# Side-chain replacements in a minibinder against a bacterial SRPBCC family protein

The target is an SRPBCC family protein from bacteria.

Target sequence: MPNFSRTVTVNTDIDSAFGFLSDFRNLEKWAEGDEGELITKEPLRQGSVFKVKTHFNNKPREYNYEIIEWGPPLRVSLQASTSIFTIVDTIFLSANSKGTEVTYSVDIKYKFPFFVLGIFVGPIFNKLMDKQIKNLEAVLGPVQD

Starting binder sequence: DPMIYLLFKELYDLADGFAEVIKRIKDPDRLRRYAARAASYGNQFKSHFEAGEDQKALGVLRAARASLLTE

Co-folded model of the target and the binder:
Amino acid sequence: MPNFSRTVTVNTDIDSAFGFLSDFRNLEKWAEGDEGELITKEPLRQGSVFKVKTHFNNKPREYNYEIIEWGPPLRVSLQASTSIFTIVDTIFLSANSKGTEVTYSVDIKYKFPFFVLGIFVGPIFNKLMDKQIKNLEAVLGPVQD
Amino acid sequence: DPMIYLLFKELYDLADGFAEVIKRIKDPDRLRRYAARAASYGNQFKSHFEAGEDQKALGVLRAARASLLTE
Repeated sequence: MPNFSRTVTVNTDIDSAFGFLSDFRNLEKWAEGDEGELITKEPLRQGSVFKVKTHFNNKPREYNYEIIEWGPPLRVSLQASTSIFTIVDTIFLSANSKGTEVTYSVDIKYKFPFFVLGIFVGPIFNKLMDKQIKNLEAVLGPVQD
Repeated sequence: DPMIYLLFKELYDLADGFAEVIKRIKDPDRLRRYAARAASYGNQFKSHFEAGEDQKALGVLRAARASLLTE
């Protein structure tokens, strides 16, 4: 089971939504504090790697996210791993009568003894996910009711 | 929200310091006891934060910093 998951329906067609969300160069447009650079060659595929910089405070963090599953336009998974944790972002898309349903899931697995950090991080990350899913909805276009 | 921003800042600083202390502890039993102390603070933080008691949650992060990063 993923640790964190949020679902929203957006007013953007599935191919366009997939292209936007699977390209972590777009993170800065909706994921506050994050920006991404493609460090492998185009086109995006399984094995493509983004260098993601996370800017909170004056102490930026860098992570390499690799596309570990490439299933356009329905699914992409990206993984980053450090000595402290492994994180996998999975984005599922499904077309419906109202637009494109997007489910953004994050699975964070801490390595011993750092799993205790998850106790601190989990509650804050839940609140961050609530904010970021609203930003994603705003950028890709909310559907009315 | 300014409070959420402050909590993230304190958590970032705590996580960095925690990782550095962990690298210095070579004895597995000392490491387990240190992690147990950190977990106790984590549970206190979680309880206050999930109850909407942001000032108390911040206080726990600061107490954890003072206790865990002075080893």

All structures and binding outcomes here come from computed models of the complex, and none is measured.

Variant 1. With L31->Y, predicted binding holds steady. In binder helix 2, L31 rests against target loop residue P113. Tyrosine keeps that contact and adds a hydrogen bond to the P113 backbone, without evident benefit. The parent sequence, meaning the best design so far, remains the starting binder.

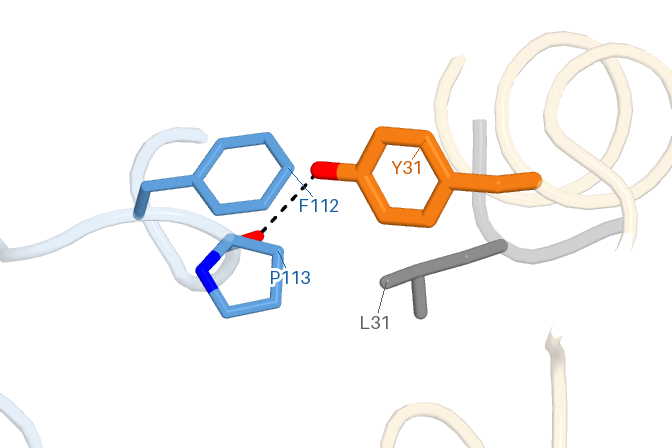
L31->Y beside target F112 and P113, with the old side chain gray, the new one orange and target residues blue. Each close-up shows one of several predicted models, with close polar atoms joined by dashes; the text counts only contacts that most of the models share.

Variant 2. A19->R, applied to helix 1, yields a binder predicted to be about equivalent to the parent sequence. Alanine contacts target I84 and F114, whereas arginine retains only F114, and binder I22 loses its own contact with F114. These losses appear tolerable, but the replacement is not kept.

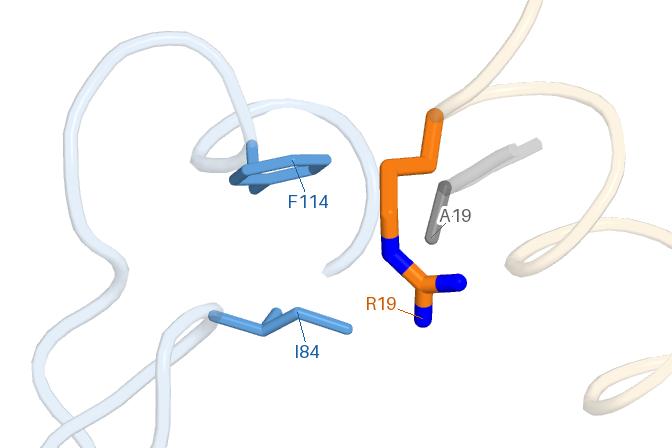
A19->R with target I84 and F114.

Variant 3. According to the structural model, combining L11->W, A39->L and G42->L greatly decreases binding. In the parent sequence, L11 of helix 1 sits against target F120, V121 and I124, while in helix 2 A39 grazes target V116 and I119, and G42 grazes I119 and F120. The variant cannot be placed reliably and is dropped. Three larger side chains may crowd the target helix, though none can be blamed individually.

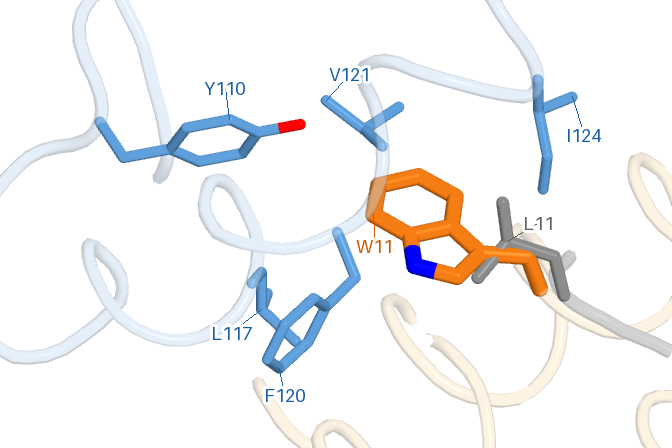
L11->W with target Y110, L117, F120, V121 and I124.

Variant 4. What is modeled here is I4->W, and it appears to leave binding essentially unaffected. Near the start of helix 1, isoleucine contacts target K127, and tryptophan also reaches L128. Extra reach alone seems insufficient, and the parent sequence stands.

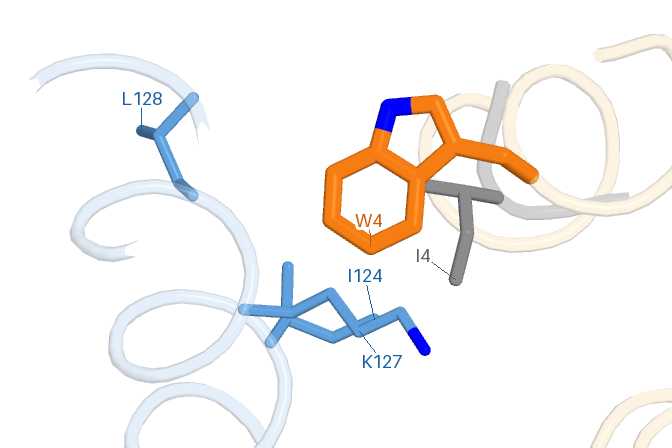
I4->W with target I124, K127 and L128.

Variant 5. The model suggests that Y41->K, G42->L and K46->Y together leave affinity much lower than before. These helix 2 positions face the target helix: Y41 lies against F120, G42 skims I119 and F120, and K46 meets P123. No dependable bound arrangement emerges, and the set is discarded. Lost aromatic packing or added bulk could be responsible; G42->L is shared with variant 3, but neither isolates it.

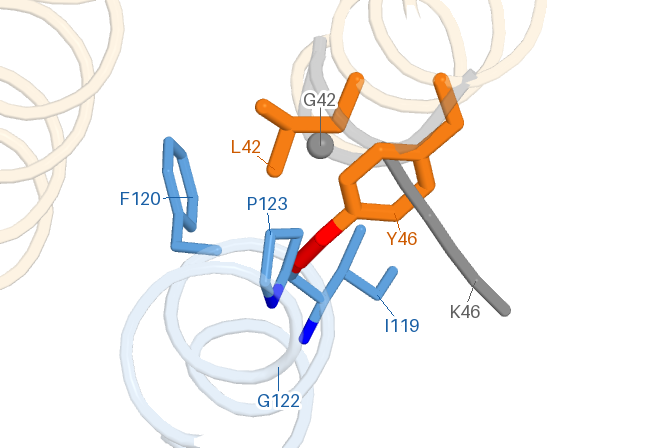
K46->Y and G42->L with target I119, F120, G122 and P123.

Variant 6. With F45->G, predicted binding weakens. The ring of F45 in helix 2 covers target F120 and I124, and with glycine the binder's placement becomes uncertain. Glycine removes that hydrophobic surface and probably loosens the helix too. F45 stays.

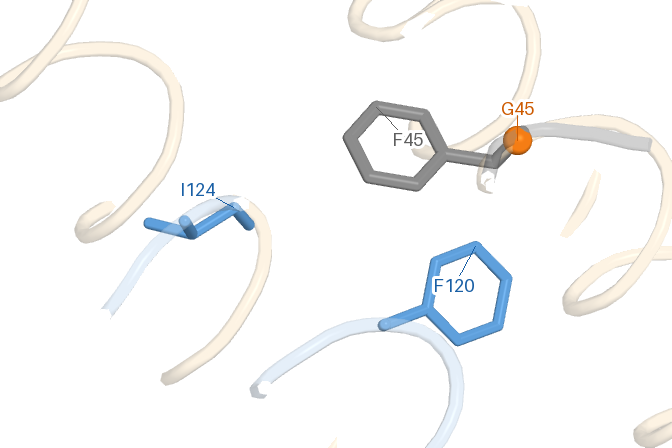
F45->G with target F120 and I124.

Variant 7. I4->F yields a binder predicted to be tighter than the parent sequence. Where isoleucine meets only target K127, phenylalanine lies across I124, K127 and L128, and binder Y12 gains a hydrogen bond to target R61. Tryptophan in variant 4 does not pick up I124, so the smaller ring may fit this stretch of helix better. F4 enters the parent sequence.

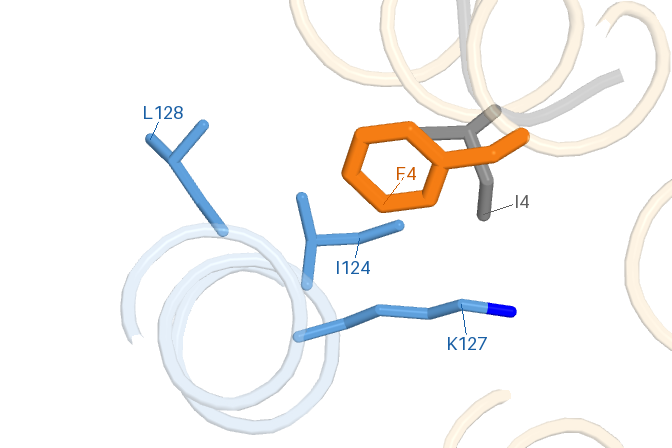
I4->F with target I124, K127 and L128.

Variant 8. According to the structural model, D1->G sharply decreases binding. The binder's N-terminal aspartate only brushes target K127, and glycine makes no lasting contact. Farther along, binder Y5 loses target F56, and binder D13 and D16 lose their salt bridges to target K59. An indirect effect on how helix 1 sits is plausible. D1 is retained.

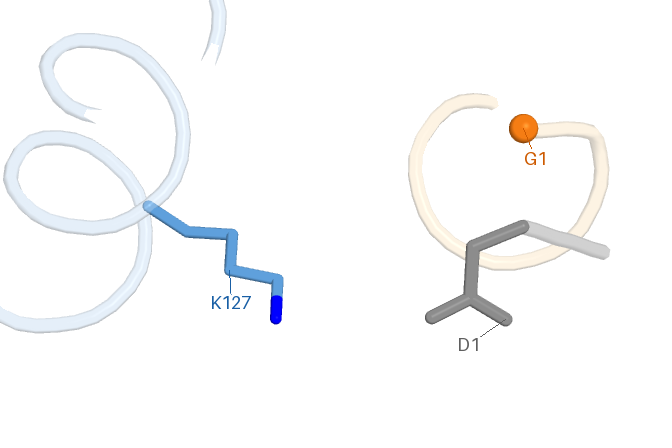
D1->G with target K127.

Variant 9. The replacement modeled is L61->R, and it appears to impair binding severely. L61 reaches from helix 3 to target F120, while the arginine variant gives no trustworthy complex. A charge probably fits poorly among the nonpolar side chains around that ring and may disturb the binder's core. The parent sequence is unchanged.

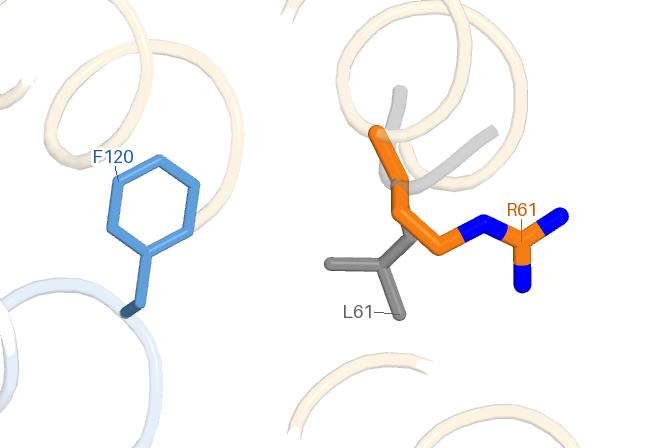
L61->R with target F120.

Variant 10. The model suggests that F18->H leaves affinity far lower than before. Both rings at this helix 1 position contact target V116 and L117, so the contacts alone do not explain the drop. Burying histidine's polar nitrogens against aliphatic side chains may be costly. F18 stays.

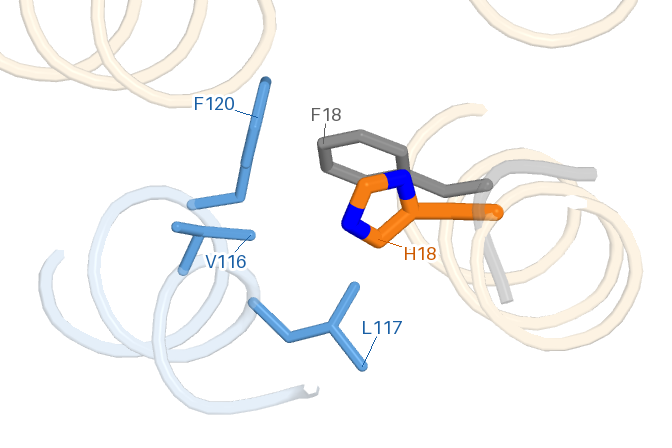
F18->H with target V116, L117 and F120.

Variant 11. With E50->W, computed binding weakens. Glutamate in helix 2 scarcely reaches target P123, whereas tryptophan settles against it. The added contact does not account for the decline, which might reflect the lost charge or a partly exposed ring. The replacement is set aside.

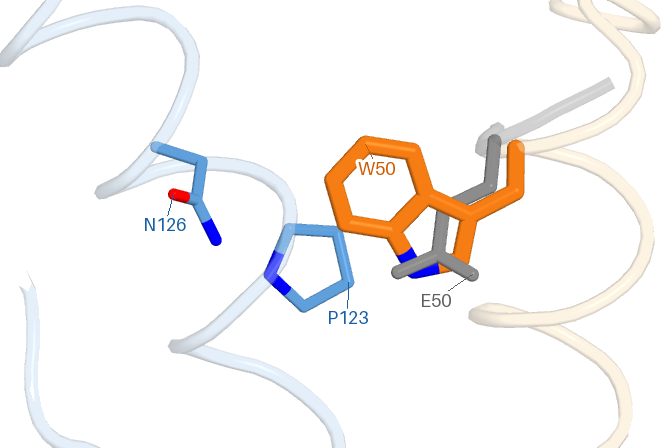
E50->W with target P123 and N126.

Variant 12. K46->I, applied to helix 2, yields a much looser binder in the prediction. Lysine lies against target P123, and with isoleucine no reliable binding mode is found. Variant 5 also replaces this lysine and fares badly, consistent with a preference for a long, flexible, charged side chain. K46 is retained.

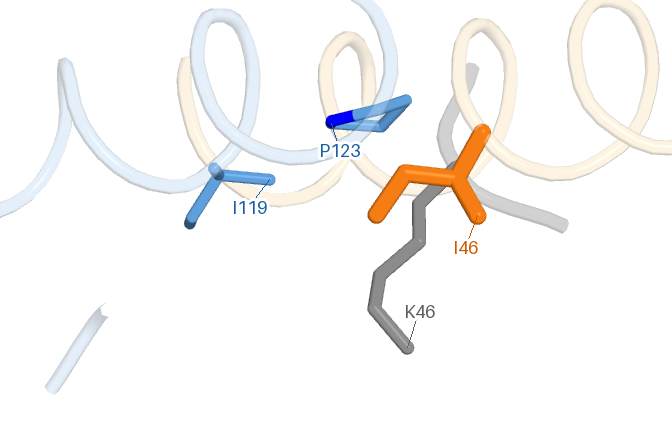
K46->I with target I119 and P123.

Variant 13. According to the structural model, D1->W strongly decreases binding. Tryptophan trades a glancing contact with target K127 for packing against K131. Meanwhile, the binder loses the Y12 hydrogen bond to target R61, the D13 salt bridge to target K59 and the K23 contact with target F114. Since glycine also does poorly, aspartate itself may matter, perhaps by capping helix 1 or complementing nearby target lysines. D1 stays.

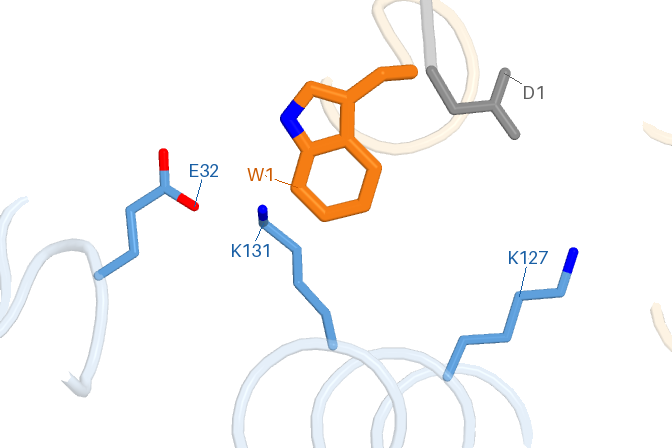
D1->W with target E32, K127 and K131.

Variant 14. What is modeled in this case is A35->Q, and it appears to enhance binding. Alanine in helix 2 makes only marginal contact with target V116, while glutamine hydrogen-bonds to the backbone of target P113. Binder F4 also gains target K131, and binder F18 loses V116. The longer amide may anchor the target loop, although variant 1 shows that a bond to this backbone does not always help. Q35 is carried forward.

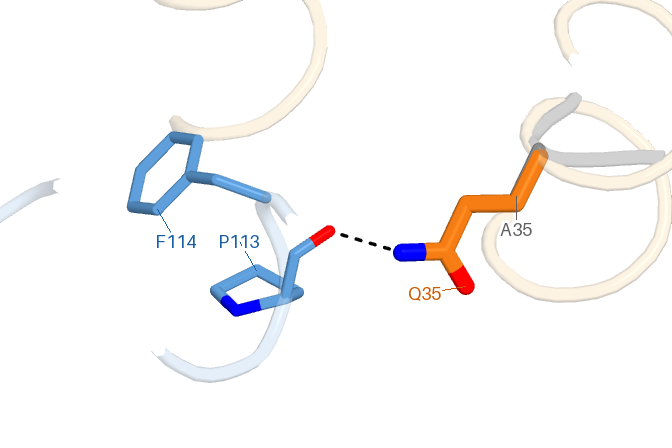
A35->Q with target P113 and F114.

Variant 15. The model suggests that L11->V leaves affinity higher than before. In the current parent sequence, leucine contacts target F120 and I124; valine holds both and adds V121. Binder F8 gains target L128, and binder A15 gains target L117. A smaller side chain may let helix 1 approach more closely, which would also fit the poor result of the tryptophan-containing variant 3. V11 is kept.

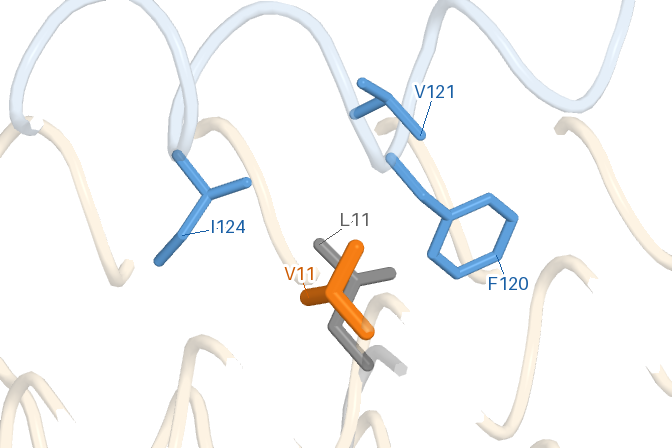
L11->V with target F120, V121 and I124.

Variant 16. With F8->A, Y12->D and A15->T, all in helix 1, predicted binding improves. A8 keeps target F56 and I124 but gives up L128. Where Y12 leans on target R61, D12 forms salt bridges with K59 and R61, hydrogen-bonds to N57 and touches F56. T15 extends alanine's contact with target L117 to F120 and V121. Elsewhere, binder D13 gains a salt bridge to target K59, binder F45 gains target I124, and binder F18 loses target L117. An acid plausibly suits this basic patch, but no single replacement can take the credit. All three join the parent sequence.

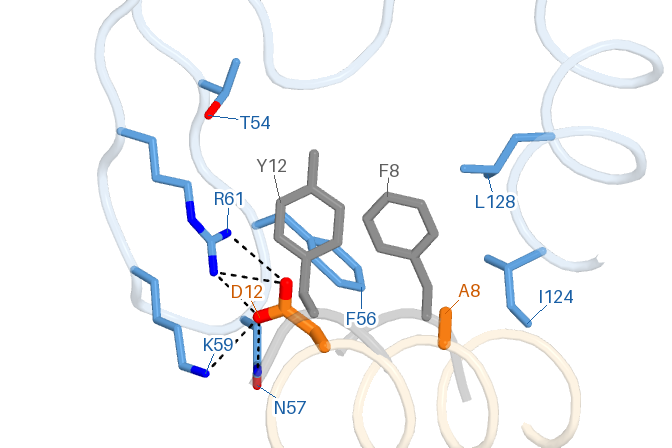
Y12->D and F8->A with target T54, F56, N57, K59, R61, I124 and L128.

Variant 17. A38->V yields a binder expected to be about equivalent to the parent sequence. Valine in helix 2 keeps alanine's contact with target V116 and adds F120. Binder F18 regains target L117, but binder Y41 loses target F120, so the changes may cancel. A38 stays.

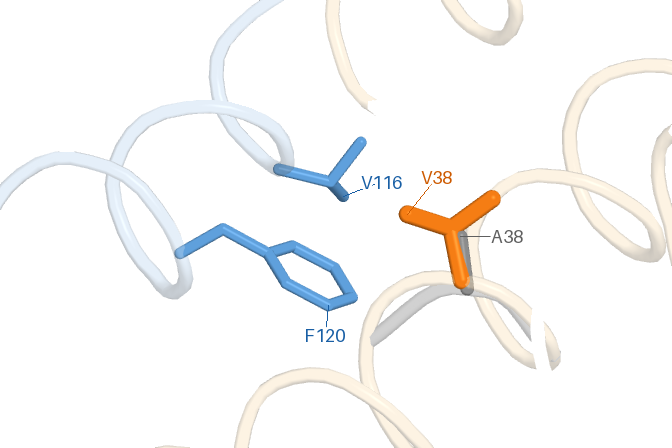
A38->V with target V116 and F120.

The best design overall is variant 16, which carries I4->F, F8->A, L11->V, Y12->D, A15->T and A35->Q. It is predicted to bind far better than the starting binder, and its interface is modeled with confidence.

Final binder sequence: DPMFYLLAKEVDDLTDGFAEVIKRIKDPDRLRRYQARAASYGNQFKSHFEAGEDQKALGVLRAARASLLTE

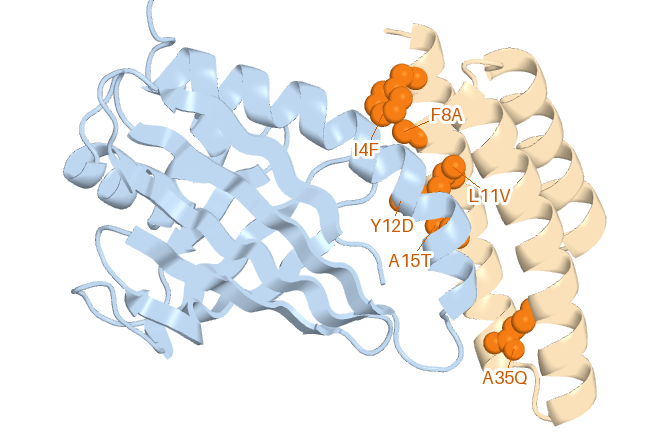
The whole final complex, with the target pale blue, the binder pale orange and side chains that differ from the start as orange spheres.

The predictions favor a hydrophobic face against the target's helical stretch from V116 to L128. Target F120 is central, surrounded by binder V11, L14, T15, F18, Y41, F45 and L61, while binder F4 and F49 cover target I124 and K127. Fit appears to matter more than bulk: phenylalanine is preferred at binder positions 4, 18 and 45, compact valine at 11 and leucine at 61.

Around this core, the models favor binder acids at 12, 13 and 16 facing target N57, K59 and R61, with D12 supported only in combination with A8 and T15. They also favor glutamine at 35 reaching the target P113 backbone, lysine at 46 beside target P123, and aspartate at 1. They disfavor histidine at 18, glycine at 45, arginine at 61, tryptophan at 50, the tested replacements of D1 and K46, and the combinations that enlarge G42 next to the target helix.